# Swaps in an antibody Fv against an archaeal exosome protein

The target was an archaeal exosome protein, possibly a single domain of it: MGVHHLTWRVTASGLEDEILIARAISELIGSDELVEIEKTTSYYGSPIHLINATTKKNKLAIKSLAKLGNTNLDILISSLDERLDENNTLHFRIGLDELIRGDIVIVSSKDKSVKGQTKLEVYPGQSPMEEARSILKQAKVDIV

The starting Fv, with heavy (HC) and light (LC) chains each numbered sequentially: VH: QVQLVQSGAELKKPGASVKLSCKASGYTDTSDFISWVKQATGQGLEWIGEILLASGYQYYNEKFKGRATLTADKSTSTAYMELRSLRSEDSAVYFCARVWLYKRMNIWGTGTTVTVSS VL: DIQMTQSPSSLSASVGDRVTITCKASDHSSDNVAWYQQKPGQAPRLLISGTSKLETGVPSRFSGSGTGKDYTLTISSLQPEDFATYYCQQSSLYRRTFGGGTKVEIK

In silico complex, binder last:
Amino acid sequence: MGVHHLTWRVTASGLEDEILIARAISELIGSDELVEIEKTTSYYGSPIHLINATTKKNKLAIKSLAKLGNTNLDILISSLDERLDENNTLHFRIGLDELIRGDIVIVSSKDKSVKGQTKLEVYPGQSPMEEARSILKQAKVDIV
Amino acid sequence: QVQLVQSGAELKKPGASVKLSCKASGYTDTSDFISWVKQATGQGLEWIGEILLASGYQYYNEKFKGRATLTADKSTSTAYMELRSLRSEDSAVYFCARVWLYKRMNIWGTGTTVTVSS
Amino acid sequence: DIQMTQSPSSLSASVGDRVTITCKASDHSSDNVAWYQQKPGQAPRLLISGTSKLETGVPSRFSGSGTGKDYTLTISSLQPEDFATYYCQQSSLYRRTFGGGTKVEIK
């Protein structure tokens, strides 16, 4: 029971500092080695970077979620109906500029944000909502 | 092979400023942070702050914020640390070190000795 | 801010002894602890990063472990060249904190 995988992702424009973003993503996931940077182009030809980190290890995923802190985890818990999709994936965003400065803030804007995705392991007979709540509560305990 | 070459020893009076340099020799990539560490004689290591060579983005230990200023010259792969309003307790060896992302301070300069005496 | 309390501040040991040095974080450190060796007149040398990852060229007698608040550097069989001061370091995105150091003396 737990997390199938957790992903942090940023699509960075050519004006953004992809190395500074990769450092922030590395802190979120807890590993420099899991961070991947892909240089590519937008539909209109502008250079962009895709910065991603993913873990399939339940303990690392819980520790990563714990970095959000109690206040933010409570925000996610109170808004699960808006964030949990039909594929049992929990979605949230944090402010990128805030993260780089050491502050973690749940945001709704796609611009200058880090996209978090948590795919849950939900077996037949289990409630996805209750599993999501359980995972976020585990993250709150792990903060200590 | 990457080396960090630090500027020479400094002798200063209280109240003065000092600006130390740390040049990354052998670099073709400015994607590293340069971190600065203080060690007073017979004392432990104290982190001052660090700077991303590519963009100049800075992080500071709060104890040094306001007195230490980190800058970088991307074109010469050189980081600088300026310490103002020097006091006798600022007498120390100041190291620079390369940091890949944020976990590994794996390449160190040999240090610059700063002596502050009245 | 996370404070790192390193103990002991010094120790004496014989060649071949198992030596254990500990660091306790004042808060949960996210398992990002490094260990450094420093000999007199030299810059620190990175031994271990990420709590347990041995750096290339570091002898296998060195190992690191820990989680949460409690971290340990172990030298399984002390050698004469291991006489040095050792420092732990916790790192986050925006700050780094060293422990106070442990001077290891050969008896």

All structures and binding effects here were computed rather than measured, and could be mistaken.

## HC Y59P

HC Tyr59, in CDR-H2, lay against the target's Leu20 and Arg23 and hydrogen-bonded to the backbone of its Ile100. The predicted effect of Y59P on binding was negative, so the starting Fv remained the working design. The variant could not be placed reliably on the target. Proline has neither the ring's reach nor its hydroxyl, which probably explained the loss.

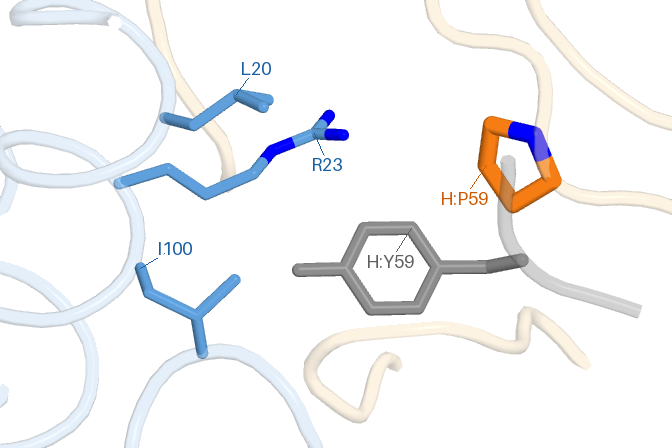
HC Y59P with target Leu20, Arg23 and Ile100, showing the old side chain in gray, the new one in orange and target residues in blue. In every panel, a dashed line is a polar contact in that particular model; a bond that most other predictions lack is treated as absent in the text.

## HC L52K

HC Leu52, also in CDR-H2, rested on the target's helical Ile19. Modelled in complex, the L52K variant seemed a far weaker binder and was set aside. No dependable pose emerged. The swap likely put a charge where two hydrocarbon side chains had kept water out.

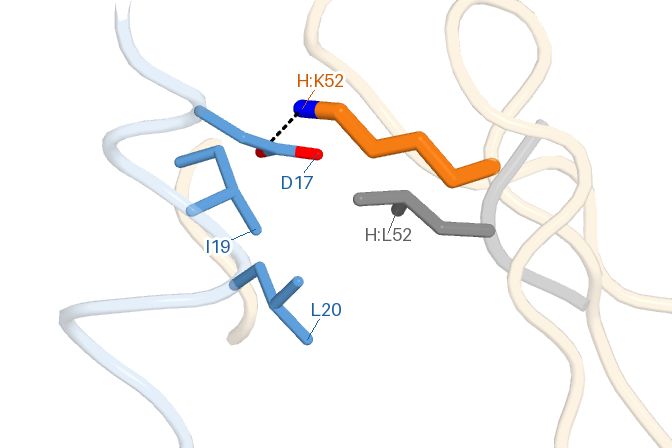
HC L52K with target Asp17, Ile19 and Leu20.

## HC F33T

HC Phe33, in CDR-H1, packed against the target's Arg23. When F33T was modelled, the complex was destabilized, and phenylalanine stayed. The variant's position on the target was uncertain. An aromatic face makes a good partner for arginine, and a short threonine presumably could not supply that surface.

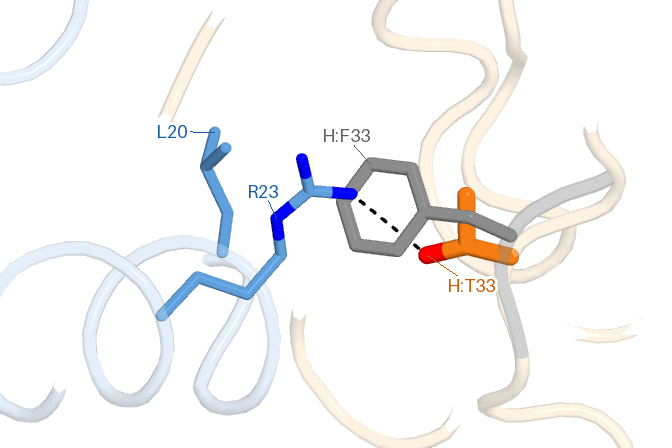
HC F33T with target Leu20 and Arg23.

## HC F33L

This swap replaced the same ring on target Arg23 with leucine. With F33L introduced, the predicted complex was much weaker, and the variant was dropped. It had no trustworthy pose to inspect. Hydrophobicity alone was apparently insufficient, and the flat shape of phenylalanine may have mattered.

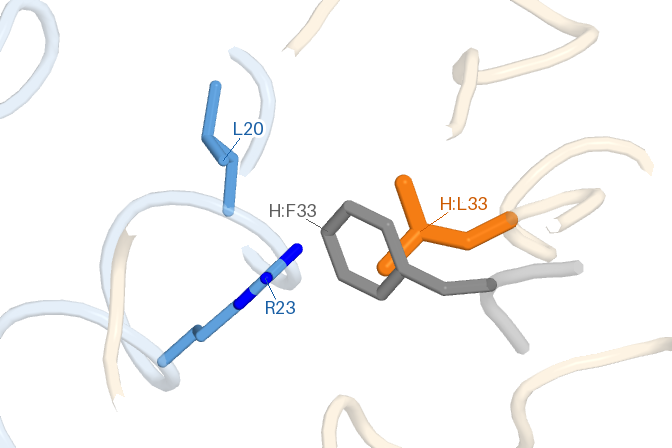
HC F33L with target Leu20 and Arg23.

## HC W100N

HC Trp100, in CDR-H3, only grazed the target's Asp32. Computed binding for the W100N variant was about level with the working design, which kept its tryptophan.

Asn100 made no persistent contact. Elsewhere, HC Leu52 reached target Leu20, HC Tyr102 met Asp32, and HC Lys103 formed a salt bridge with Glu27, while HC Tyr59, Leu101 and Tyr102 each gave up an interaction with Arg23. These shifts may have cancelled, and the indole itself seemed to contribute little.

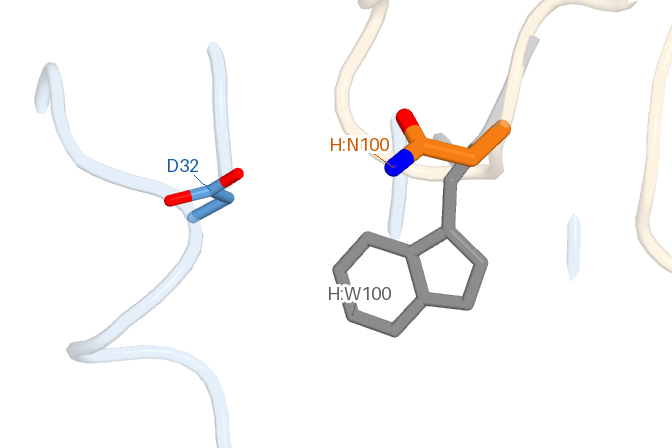
HC W100N with target Asp32.

## HC Y57E

HC Tyr57, in CDR-H2, covered the target's Leu20 and Ile100. Once Y57E was made, the predicted interaction was severely undermined, and the swap was rejected. The modelling settled on no convincing arrangement. Glutamate probably failed to replace the ring's broad cover, and a carboxylate is costly to bury against aliphatic residues.

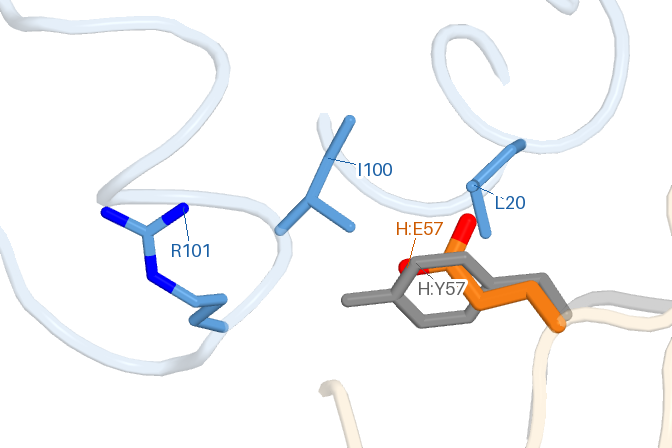
HC Y57E, laid onto the earlier design's pose, with target Leu20, Ile100 and Arg101.

## HC F33Y

Here the HC Phe33 ring on target Arg23 acquired a hydroxyl. The computed effect of F33Y was strongly negative, so Phe33 was retained. No reliable pose showed why. Since aromaticity was preserved, the site may have lacked room or a hydrogen-bond partner for the extra oxygen.

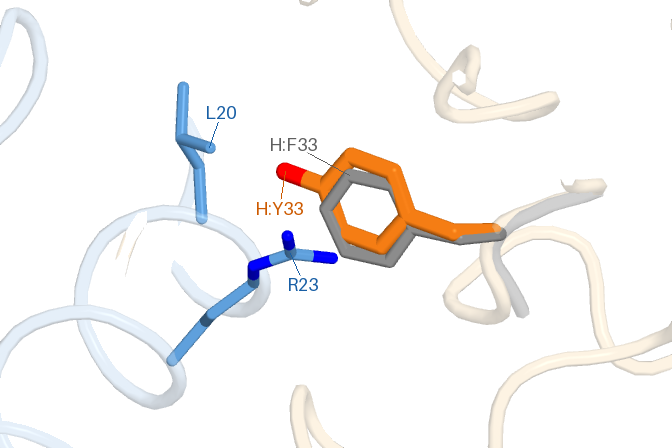
HC F33Y, laid onto the earlier design's pose, with target Leu20 and Arg23.

## HC S55K

HC Ser55, in CDR-H2, hydrogen-bonded to Asp17 in a target loop. The S55K variant appeared a weaker binder in the model and was not kept. Its placement was doubtful. Although lysine complements aspartate in charge, its long, flexible chain was perhaps a poor substitute for a compact hydroxyl at close range.

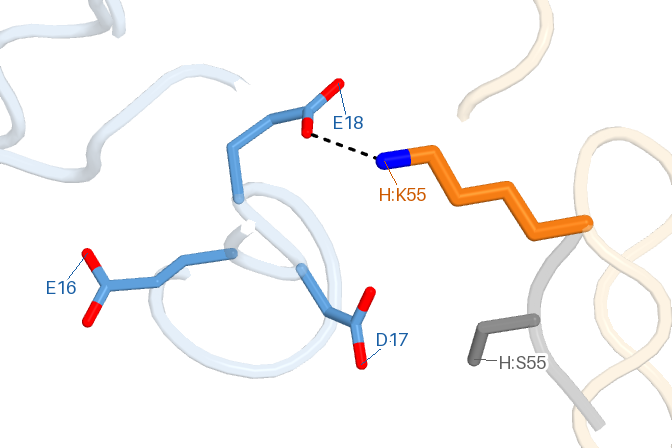
HC S55K with target Glu16, Asp17 and Glu18.

## HC F33P

This variant put proline in place of HC Phe33, the ring against target Arg23. Modelling F33P greatly destabilized the complex, leaving the working design unchanged. No credible binding mode was found. Proline removed the aromatic face and may also have strained the local backbone.

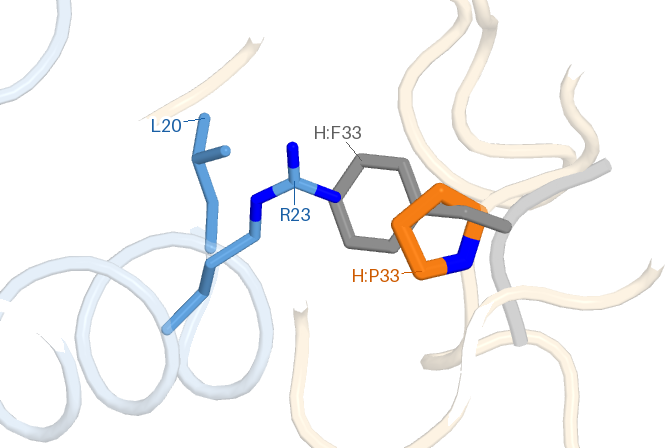
HC F33P, laid onto the earlier design's pose, with target Leu20 and Arg23.

## HC Y59K

Lysine replaced HC Tyr59, which touched target Leu20, Arg23 and the Ile100 backbone. With Y59K, the predicted complex was far weaker, and tyrosine stayed. The pose was unresolved. Like proline, lysine probably sacrificed the ring's packing, and its positive charge near Arg23 may have added a further penalty.

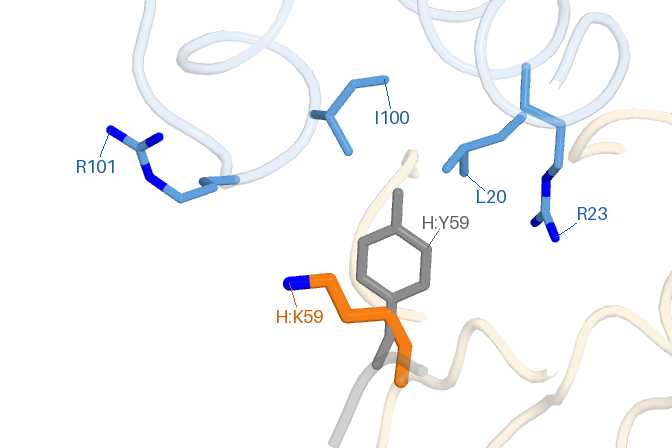
HC Y59K with target Leu20, Arg23, Ile100 and Arg101.

## HC S55D

This swap exchanged HC Ser55, the hydrogen-bond partner of target Asp17, for aspartate. Predicted binding of the S55D variant fell far below the working design, and it was discarded. It could not be positioned with any certainty. Replacing a donor with a carboxylate likely turned the hydrogen bond into repulsion.

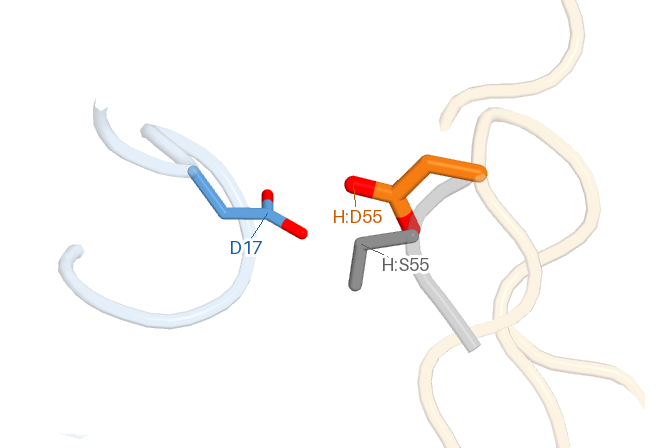
HC S55D with target Asp17.

## HC L101S

HC Leu101, in CDR-H3, nestled among the target's Ala22, Arg23 and Asp32, with its backbone hydrogen-bonded to Arg23. Once L101S was made, the computed interaction was badly weakened, so leucine remained. No well-defined complex resulted. Serine could in principle keep the backbone bond, which pointed to lost side-chain packing as the cause.

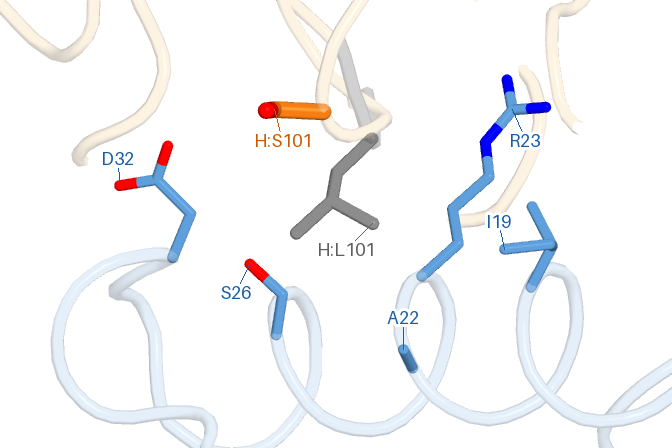
HC L101S with target Ile19, Ala22, Arg23, Ser26 and Asp32.

## HC K103R

HC Lys103, in CDR-H3, lay along the target's Gly30, Ser31 and Asp32 and hydrogen-bonded to the Gly30 backbone. The predicted effect of K103R was positive, and this variant became the working design.

Arg103 still packed on Gly30 and Asp32, but now hydrogen-bonded to both the side chain and backbone of Ser26. It also formed a salt bridge with Asp32 and bonded to it through its own backbone. HC Leu101 picked up target Val35, while hydrogen bonds from HC Tyr102 to the Ser26 backbone and from LC Thr67 to Lys63 disappeared. The guanidinium's spread of donors probably let it join the helix and the nearby acid as lysine's single amine had not.

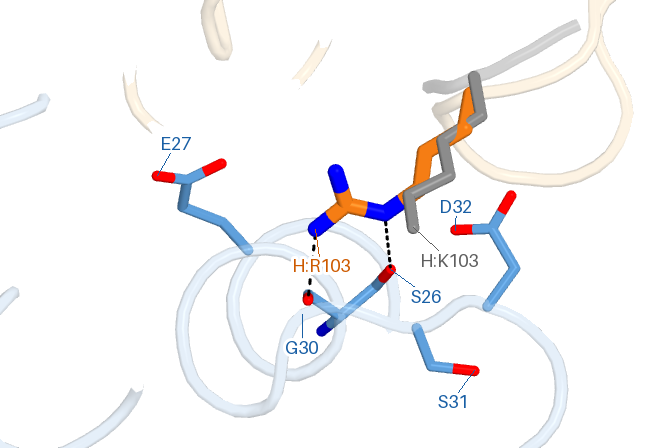
HC K103R with target Ser26, Glu27, Gly30, Ser31 and Asp32.

## HC Y57I

In the new working design, HC Tyr57 packed on target Leu20. In the modelled complex, the Y57I variant looked a much weaker binder and was not adopted.

Ile57 touched Asp17 instead of Leu20. HC Arg103 lost its salt bridge to Asp32 and came near target Lys67, although LC Tyr94 gained a hydrogen bond to the Ile100 backbone. Together with Y57E, this suggested that the position needed the ring's reach and breadth, beyond simple hydrophobicity.

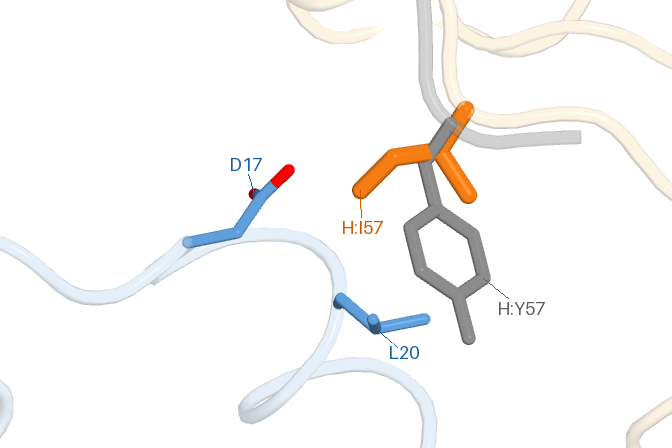
HC Y57I with target Asp17 and Leu20.

## LC Y94R

LC Tyr94, in CDR-L3, leaned on the target's Arg101 and Gly102. When Y94R was modelled, the complex was stabilized, and the swap joined HC K103R in the working design.

Arg94 merely brushed Arg101. HC Phe33 gained packing on target Ile19, and HC Arg103 sat near the like-charged Lys67. These contacts did not clearly explain the gain, though attraction to the target's nearby Asp103 might have helped.

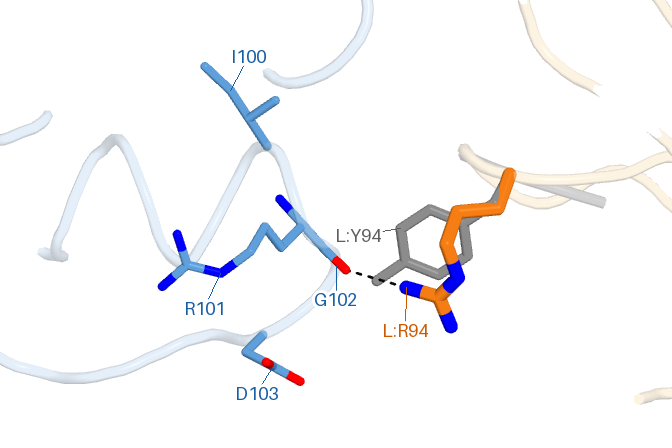
LC Y94R with target Ile100, Arg101, Gly102 and Asp103.

## LC S30F

LC Ser30, in CDR-L1, hydrogen-bonded through its backbone to the target's Lys67. With S30F introduced, the predicted complex was tighter, and this swap was also carried forward.

Phe30 packed on the helical Ala66 and Lys67. HC Tyr57 and Tyr59 recovered their contacts with target Ile100, and HC Leu101 met Ser26, while HC Phe33 left Ile19. Alanine and the hydrocarbon stem of lysine offer a nonpolar surface, and covering it with a ring probably outweighed the lost hydrogen bond.

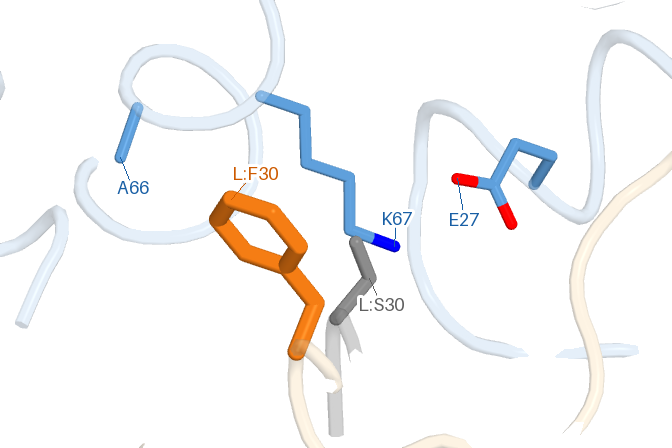
LC S30F with target Glu27, Ala66 and Lys67.

## HC S55L

HC Ser55, still hydrogen-bonded to target Asp17, was changed to leucine. Computed binding of the S55L variant showed a large loss against the working design, so serine was kept.

Leu55 packed on Asp17 but could not hydrogen-bond with its side chain. HC Tyr57 and Tyr59 lost their hold on Ile100, and LC Leu93 left Ala24. New contacts from HC Phe33 to Leu20, and from HC Trp100 and Arg104 to Glu33, evidently did not compensate. With lysine and aspartate also disfavored, the site seemed to need a small, neutral donor.

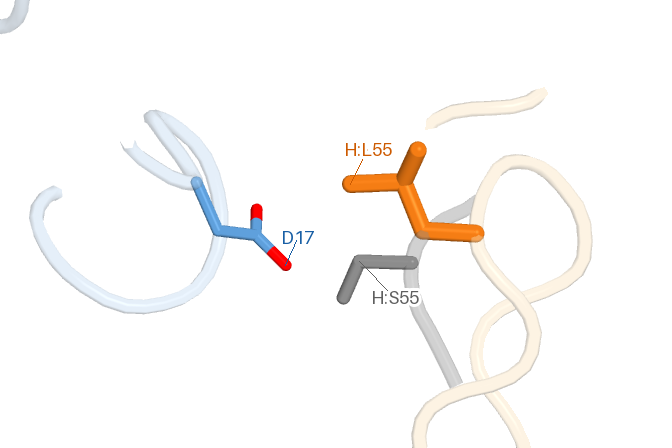
HC S55L with target Asp17.

## The resulting design

The best design combined HC K103R, LC Y94R and LC S30F: VH: QVQLVQSGAELKKPGASVKLSCKASGYTDTSDFISWVKQATGQGLEWIGEILLASGYQYYNEKFKGRATLTADKSTSTAYMELRSLRSEDSAVYFCARVWLYRRMNIWGTGTTVTVSS VL: DIQMTQSPSSLSASVGDRVTITCKASDHSFDNVAWYQQKPGQAPRLLISGTSKLETGVPSRFSGSGTGKDYTLTISSLQPEDFATYYCQQSSLRRRTFGGGTKVEIK

It was predicted to bind far better than the starting Fv, with a confidently modelled interface. In that model LC Arg94 packed on target Arg101 and formed a salt bridge with Asp103, a plausible basis for its earlier benefit.

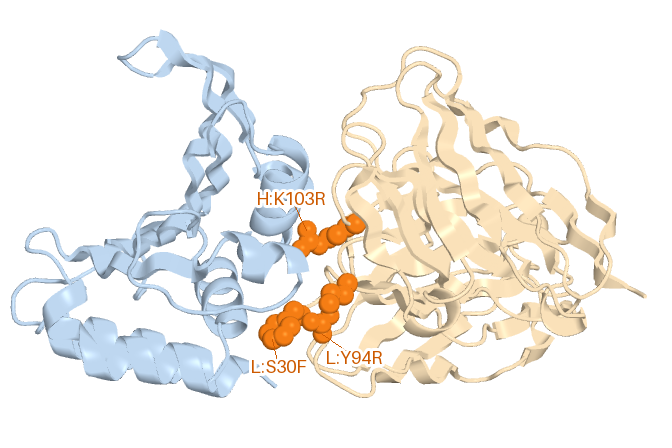
The whole final complex, with the target in pale blue, the binder in pale orange and side chains that differ from the start as orange spheres.

## What the target wanted from a binder

The predictions favored close packing along the target helix from Ile19 to Glu27. That meant phenylalanine at HC 33 against Arg23, leucine at HC 52 on Ile19, tyrosines at HC 57 and 59 over Leu20 and Ile100, and leucine at HC 101 beside Ala22 and Arg23. HC Glu50 paired with Arg23, and HC Tyr102 and LC Leu93 packed on the same helix, but their importance went untested.

Around this core, the predictions favored serine at HC 55 for Asp17, arginine at HC 103 for Ser26 and Asp32, arginine at LC 94 near Asp103, and a ring at LC 30 on Ala66 and Lys67. HC 100 tolerated asparagine without gain.

They argued against putting charges on the hydrophobic patch, shrinking the core side chains, substituting proline for the core rings, or facing Asp17 with an acid or a bulky residue. Even conservative swaps of those rings, including one added hydroxyl at HC 33, were predicted to cost heavily.